Engineer: How does a helical minibinder hold on to a surface that mixes small nonpolar side chains, exposed backbone and charges of both signs? The target is a DUF1488 domain-containing protein from unclassified Hyphomicrobiales.

Target sequence: MPLLTDPDSAFIRTERGVAFAMREGSTRQACLVTMEALQDMRTKYHADALETSEEEVFQARRPEIEAIARAKFDRGDLSDDGMVEVRAADIS

Starting binder, 91 residues: SEELRFLIDVTLASLGAIDEVSGEVKERFEKVFGISPDEIRKLIKDPKKREEILNMLFEKAEKSEEAKKVVKQLFRALAEALQKARAAAAQ

Co-folded model of the target and the binder:
């Protein structure tokens, strides 16, 4: 089964970005989308509302962010801390 | 930090479902925290004990770089085990 959206999972803003979890059965995988990636997404997709917060960008674009995280997890692309990090380089 | 508490929370969820962690990682963890990951797995079935353990791990890891490093090592080992289990099941 691929990693799935965890509808009960909270997300939190951190200094580095927005941390969130994805679900695999009863287990969870920690993910983070960086502030730089969120800021790039805001510029690209929300240019008419640049005062939108990084959390709001995450919520609006969560499916796309999670698709990138899922692909990175599937190929074993984990950070040194074991998180799946969605970085600005991952945003086309 | 909020990120560290989040990582520890996910670590406990994964520990409840995954037991394929190297003995070296478990030994380092036990040396630093005074309790093994295997003992933690048993205790966290009780939600009250889970919260107590989360708080204890977080408080120690926030104050000690060594504790932070070993909890991150446990988290990474569990994440790698999850990734490998998914790859195997996808066949």
């Amino acid at each position: 089964m691929p990693l799935l959206t965890d509808p009960d999972s909270a997300f939190i803003r951190t200094e580095r970005g927005v941390a969130f979890a994805m679900r695999e059965g009863s287990t969870r995988q920690a993910c983070l989308v960086t502030m730089e990636a969120l800021q790039d997404m805001r510029t690209k997709y929300h240019a008419d509302a640049l005062e939108t917060s990084e959390e709001e960008v995450f919520q609006a674009r969560r499916p796309e962010i999670e698709a990138i995280a899922r692909a990175k997890f599937d190929r074993g692309d984990l950070s040194d801390d074991g998180m799946v990090e969605v970085r600005a380089a991952d945003i086309s | 930090s909020e990120e560290l508490r989040f990582l520890i929370d996910v670590t406990l969820a994964s520990l409840g479902a995954i037991d394929e962690v190297s003995g070296e990682v478990k030994e380092r963890f036990e040396k630093v925290f005074g309790i093994s990951p295997d003992e933690i797995r048993k205790l966290i079935k009780d939600p009250k004990k889970r919260e107590e353990i989360l708080n204890m791990l977080f408080e120690k890891a926030e104050k000690s770089e060594e504790a932070k490093k070993v909890v991150k090592q446990l988290f990474r080992a569990l994440a790698e085990a999850l990734q490998k289990a998914r790859a195997a099941a996808a066949q």

Analyst: All structures and outcomes here are computed predictions, not measurements. Binder helix 1 lies along the target's strands, while helix 5 reaches its loops and a helix. Each step is compared with the template, the best design so far, and only substitutions that improve on it are carried forward.

Engineer: Does R86L strengthen binding to the target?

Analyst: No, predicted binding gets much weaker. Binder R86, on helix 5, forms salt bridges with target E24 and D74, hydrogen-bonds to the backbone of M1, and rests against P2 and F73. Leucine can supply none of those polar links, which may explain why the variant has no reliable placement.

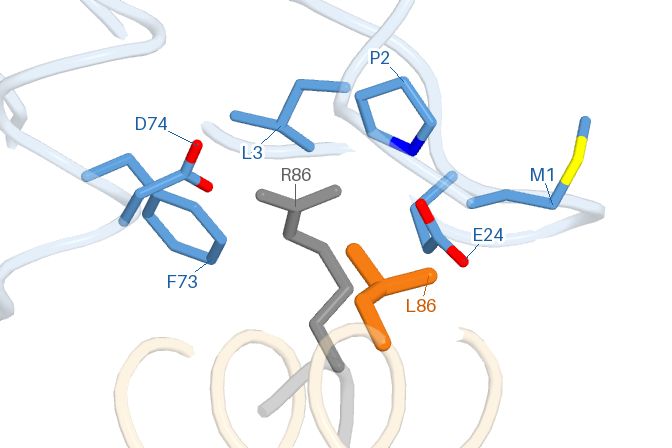
R86L overlaid on the template's pose near target M1, E24, F73 and D74, with the old side chain gray, the new one orange and target residues blue. These views use one predicted model apiece and draw its polar contacts as dashes; only those that persist from model to model count as bonds in the text.

Engineer: Is F6H beneficial, detrimental or neutral?

Analyst: Strongly detrimental, by prediction. Binder F6, on helix 1, sits in a nonpolar patch made of target I12, A19, F20, A21 and A30. Histidine is smaller and more polar, so it is probably costly to bury there. No dependable pose emerges.

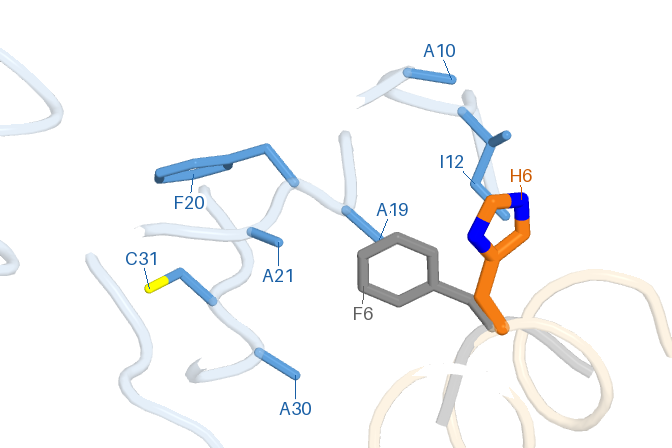
F6H overlaid on the template's pose, among target I12, A19, F20, A21 and A30.

Engineer: What consequence does L7Y+L82Y have?

Analyst: Modelled binding becomes far weaker. Binder L7 touches target M83, and binder L82 lies against target E24 and F73. Tyrosine may be too bulky at either place, but the variant's pose is uncertain and the two effects cannot be separated.

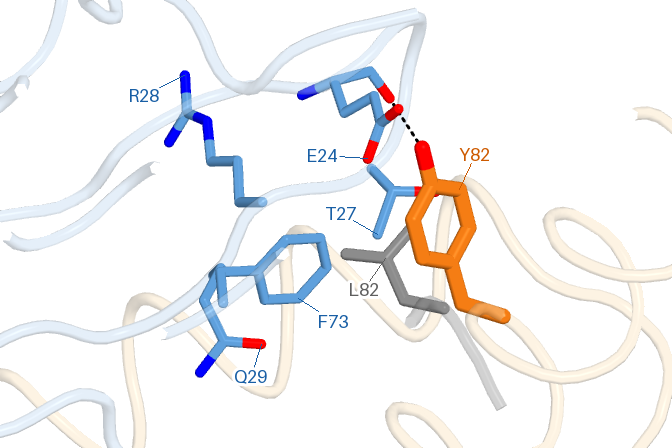
L82Y beside target E24, T27, Q29 and F73.

Engineer: How does F75Y look for binding?

Analyst: Very promising: predicted binding improves greatly, and this becomes the template. Binder F75, on helix 5, contacts target A30, D81, G82 and M83. Tyrosine keeps the A30 and G82 contacts and adds hydrogen bonds to target Q29 and the backbone of A30. Its hydroxyl appears to find polar partners on the strand that phenylalanine cannot use.

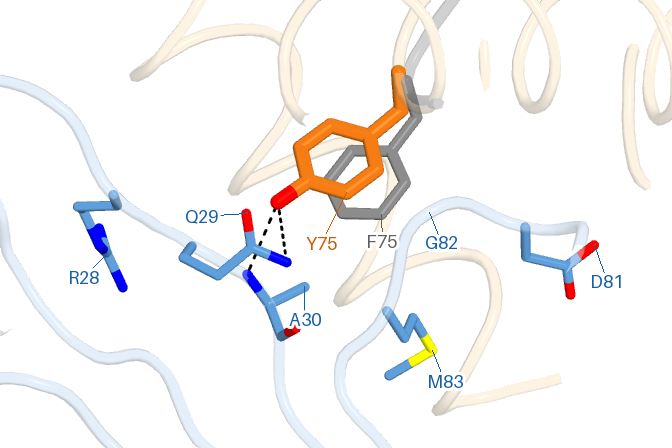
F75Y with target Q29, A30, D81, G82 and M83.

Engineer: Does F6L make the binder hold more tightly?

Analyst: No, computed binding is much weaker. Leucine still reaches target I12, A19 and F20 but loses A21 and A30, so nonpolar character seems insufficient without the ring's reach. Elsewhere, binder S14 gains a hydrogen bond to target T27, while binder I18 and K72 lose packing contacts.

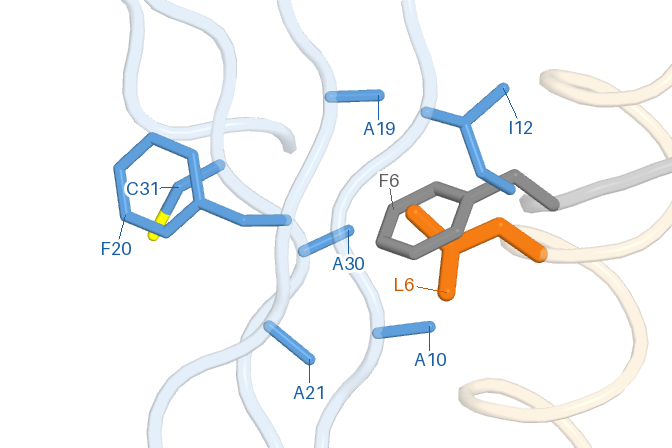
F6L among target I12, A19, F20, A21 and A30.

Engineer: Which label fits S14R+R76K: beneficial, detrimental or neutral?

Analyst: Detrimental, by a wide predicted margin. Binder S14 hydrogen-bonds to the backbone of target R28. Binder R76 does the same with target S79 and lies along the loop from D80 to G82. Arginine might crowd the first site, and lysine might fit the second less well, but with no trustworthy pose and two changes at once, the cause stays open.

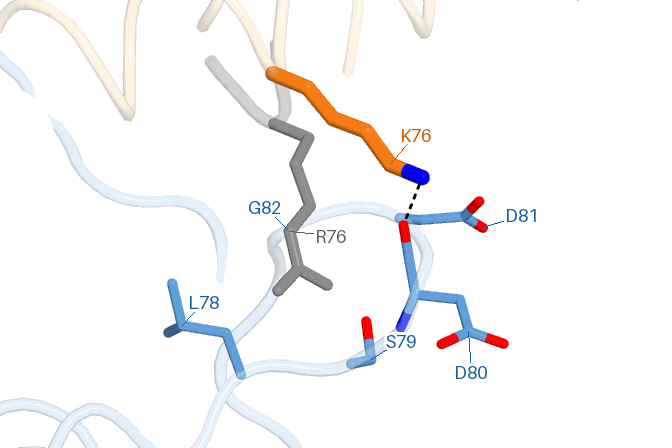
R76K beside the target loop from L78 to G82.

Engineer: What does A13D do to binding?

Analyst: Binding is predicted to become stronger, and D13 joins the template. The alanine, on binder helix 1, only grazes target S26 and R28. Aspartate lies against R28 and forms salt bridges with target R23 and R28. That charge pairing apparently outweighs contacts lost by binder Q83 and R86.

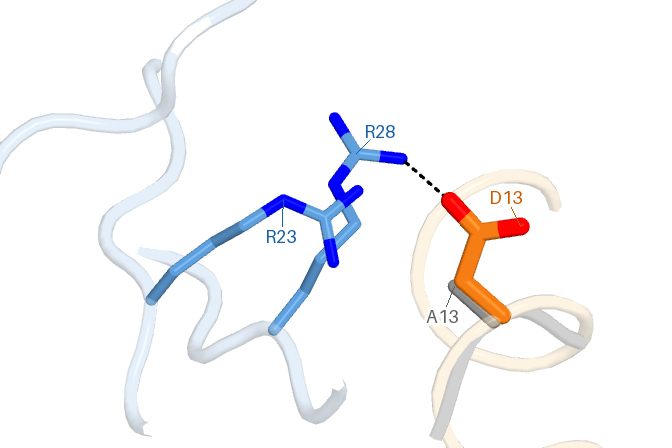
A13D with target R23 and R28.

Engineer: How does Y75M look?

Analyst: Poor; modelled binding deteriorates. Methionine still touches target A30 but gives up G82 and the hydrogen bonds to Q29 and A30. New backbone hydrogen bonds elsewhere do not seem to compensate for the missing ring and hydroxyl.

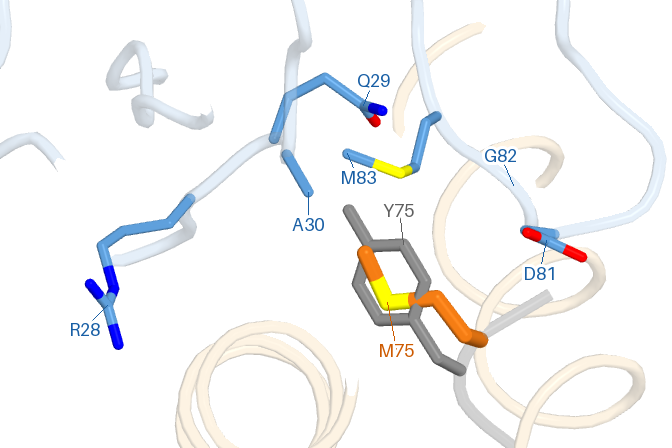
Y75M near target Q29, A30 and G82.

Engineer: Does E2A+E3Y strengthen binding?

Analyst: Yes, it strengthens predicted binding, and both substitutions enter the template. Binder position 2 touches target I12 either way. Binder E3 has a salt bridge to target R16 but also sits near the like-charged D81. Tyrosine drops both interactions, keeps target T14 and adds A19 and M83. Better packing and less repulsion are plausible reasons, though neither substitution is tested alone.

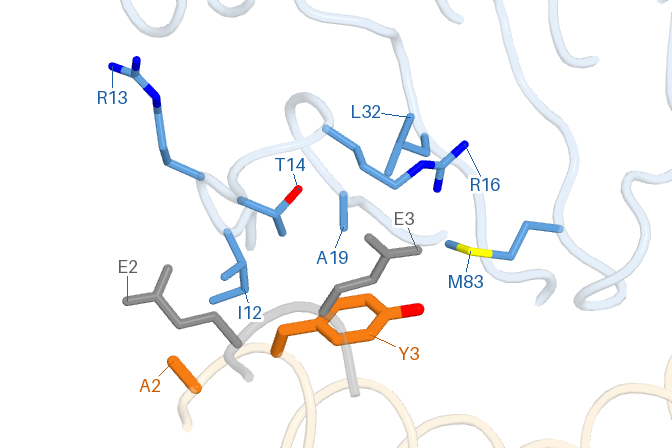
E2A+E3Y with target I12, T14, R16, A19 and M83.

Engineer: Would you call A2H beneficial, detrimental or neutral?

Analyst: Detrimental, in the prediction. Histidine touches target I12 just as alanine does, so the contacts do not explain the loss.

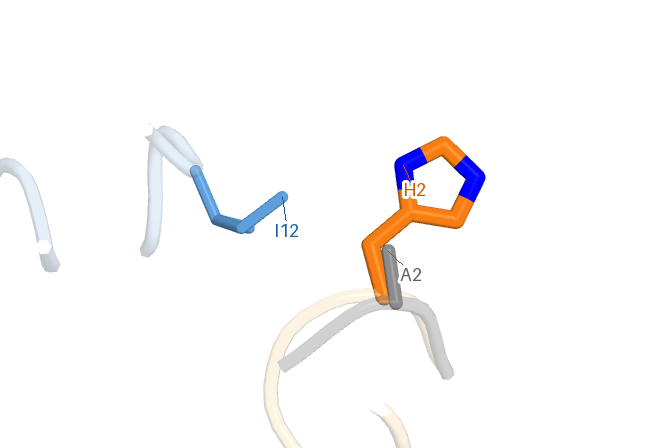
A2H next to target I12.

Engineer: What follows from Y75L?

Analyst: Computed binding becomes weaker. Leucine loses tyrosine's links to target Q29, A30 and G82 and merely brushes D81. It is probably too short to reach the strand, and it has no hydroxyl. Binder R86 regains contact with target M1 and P2, without rescuing the design.

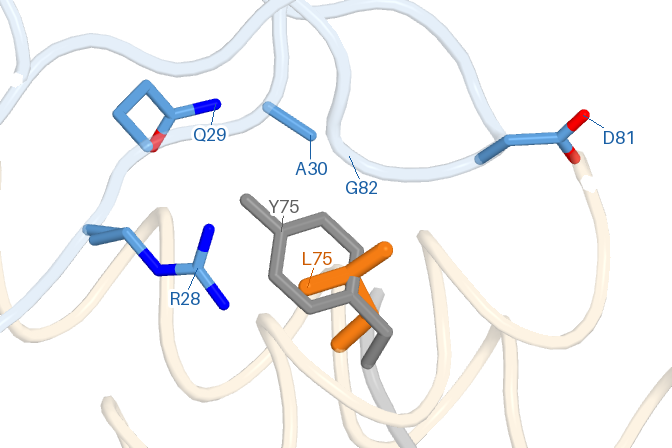
Y75L near target Q29, A30, D81 and G82.

Engineer: What is the outlook for A79M?

Analyst: Very poor; predicted binding falls sharply. Binder A79, on helix 5, sits against target G82, a pairing of small residues that allows a close approach. Methionine contacts target Q29 instead, and binder Y75 loses its hydrogen bond to that residue, gaining one to the backbone of target R28. The longer side chain seems to disturb its neighbour's fit.

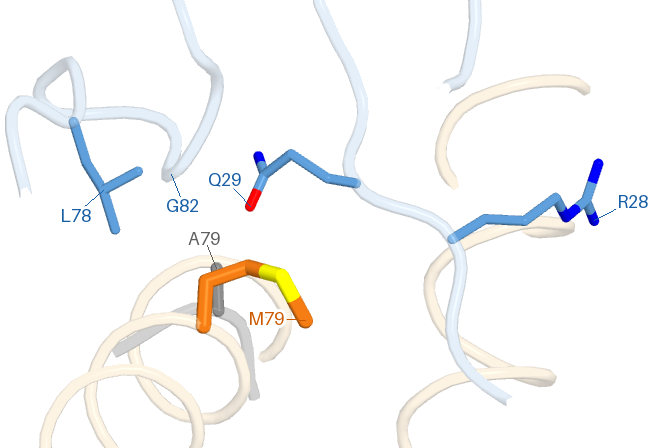
A79M with target R28, Q29, L78 and G82.

Engineer: Is binding any stronger with A2G?

Analyst: No, modelled binding stays about the same, so the template keeps alanine. Glycine only skims target I12 and T14, while binder Y3 gains a hydrogen bond to target R16. Either the alanine contact matters little or the new bond offsets its loss.

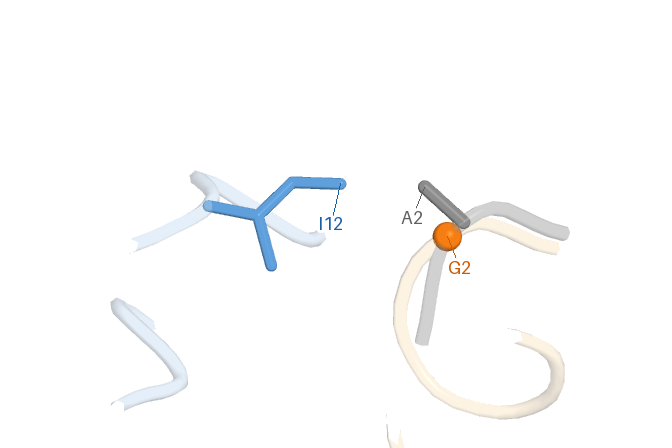
A2G beside target I12, with the template overlaid on the variant's pose.

Engineer: On the current template, is F6L beneficial, detrimental or neutral?

Analyst: Again predicted to be severely detrimental. Leucine keeps target I12, A19 and F20 and misses A21 and A30. Having Y3 nearby on the binder does not appear to replace that coverage.

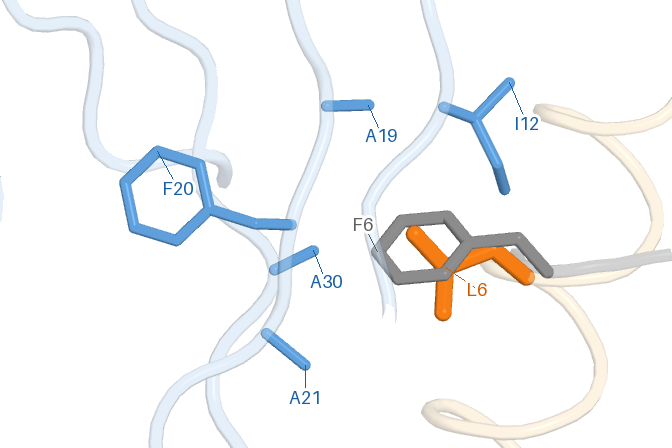
F6L with target I12, A19, F20, A21 and A30.

Engineer: What consequence does Y75F have?

Analyst: Expected binding becomes weaker. The ring still meets target A30 and G82, and also M83, but the hydrogen bonds to Q29 and A30 vanish. Only the hydroxyl is removed, which suggests that it contributes in its own right.

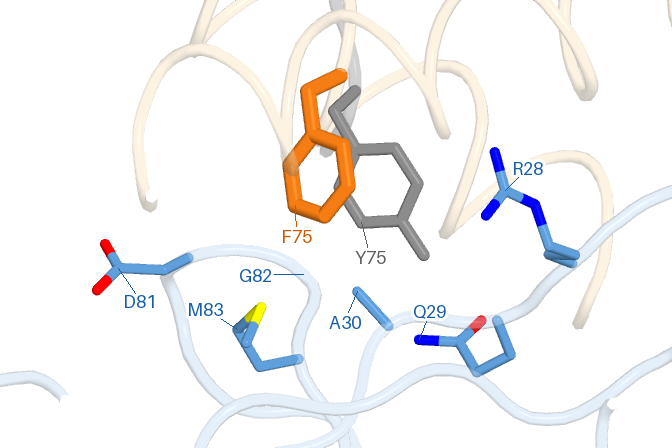
Y75F near target Q29, A30, G82 and M83.

Engineer: How does A79Y look for binding?

Analyst: Very poor, with a large predicted decline. Alanine's snug contact with target G82 gives way to a variant that cannot be placed with confidence. As with methionine, lack of room is the likely cause.

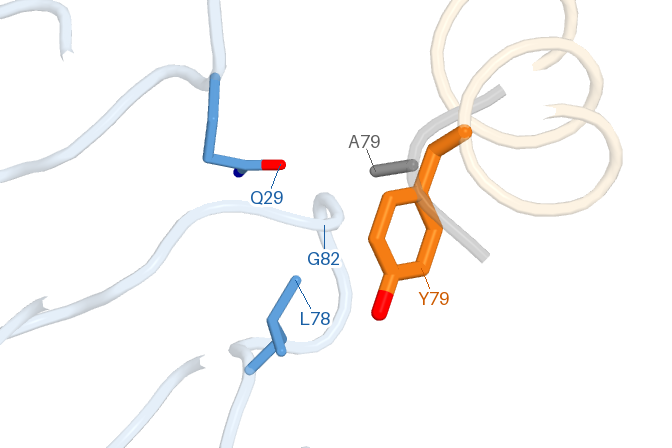
A79Y with target Q29, L78 and G82.

Engineer: Does S14K strengthen binding?

Analyst: No, predicted binding gets weaker. Binder S14 hydrogen-bonds to target T27 and the backbone of R28. Lysine keeps the backbone bonds and adds a salt bridge to target E24 and a hydrogen bond to Q29. However, the side-chain bond to T27 goes, binder L82 loses target E24 and F73, and binder Q83 loses its bond to F73. The new links seem to come at helix 5's expense.

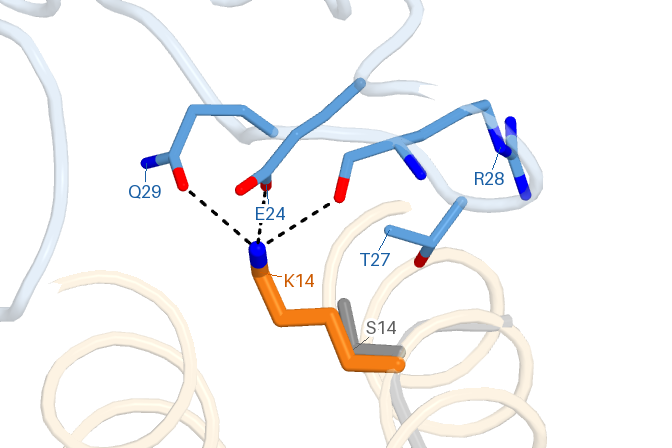
S14K among target E24, T27, R28 and Q29.

Engineer: Choose a label for D13Y+L82N: beneficial, detrimental or neutral.

Analyst: Detrimental, as modelled. Tyrosine still lies against target R28, but the salt bridges to it from binder D13 and D9 both disappear. Asparagine trades leucine's packing against target E24 and F73 for faint contact with E24 and T27. Either substitution could account for the decline.

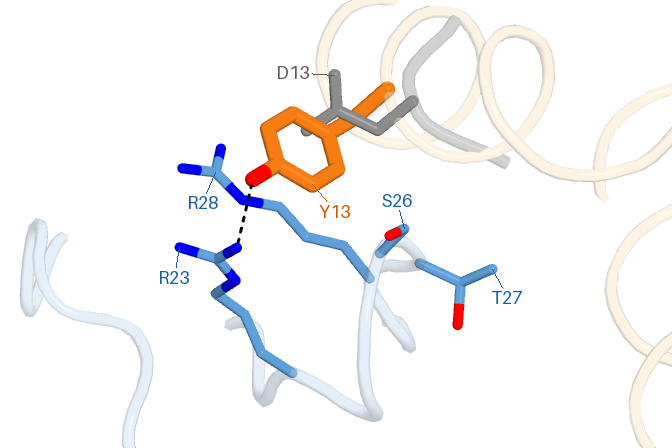
D13Y near target R23, S26, T27 and R28.

Engineer: What effect does A2K+F6L have?

Analyst: Predicted binding becomes much weaker. Lysine keeps the contact with target I12, while leucine again misses A21 and A30. Binder L82 and Q83 also lose contacts. F6L alone causes a large drop, so it may be enough here, and lysine's share is unknown.

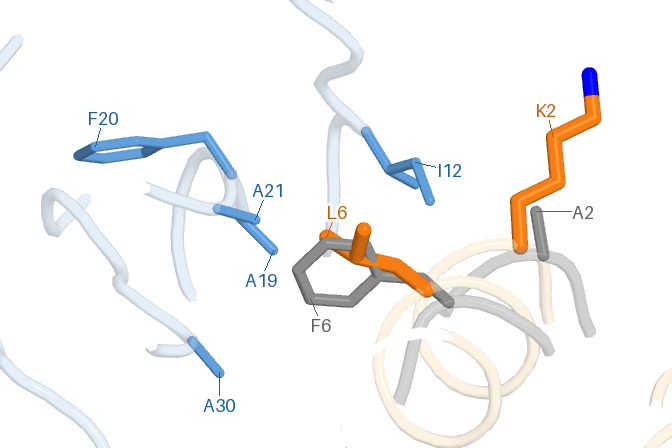
A2K+F6L with target I12, A19, F20, A21 and A30.

Engineer: Which design ranks highest overall?

Analyst: The one carrying E2A+E3Y+A13D+F75Y. It is predicted to bind far better than the start, and its interface is modelled with confidence.

Final sequence: SAYLRFLIDVTLDSLGAIDEVSGEVKERFEKVFGISPDEIRKLIKDPKKREEILNMLFEKAEKSEEAKKVVKQLYRALAEALQKARAAAAQ

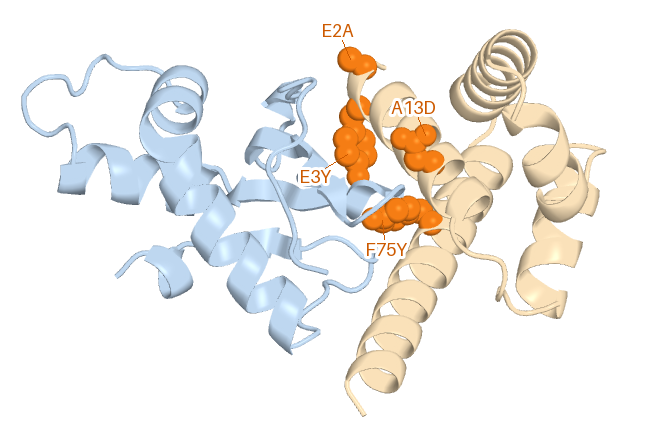
The whole final complex, with the target pale blue, the binder pale orange and the side chains of E2A+E3Y+A13D+F75Y as orange spheres.

Engineer: So what does this target want from a binder?

Analyst: On binder helix 1, the predictions favor phenylalanine at 6 to span the target's nonpolar patch, aspartate at 13 to pair with target R28, and a small serine at 14 to hydrogen-bond along the strand. Tyrosine at 3 with alanine at 2 is favored as a pair, and glycine at 2 does about as well.

On binder helix 5, they favor tyrosine at 75, whose ring and hydroxyl engage target Q29 and A30, and alanine at 79, opposite target G82. Arginine at 86 suits the acidic target D74. Leucine at 82 meets target F73, though its replacements appear only alongside other substitutions.

They disfavor leucine or histidine at binder position 6, histidine at 2, bulk at 79, long basic side chains at 14, and removal of the hydroxyl at 75 or the charge at 86. A new contact seems to help little when it displaces those that neighbouring residues already make.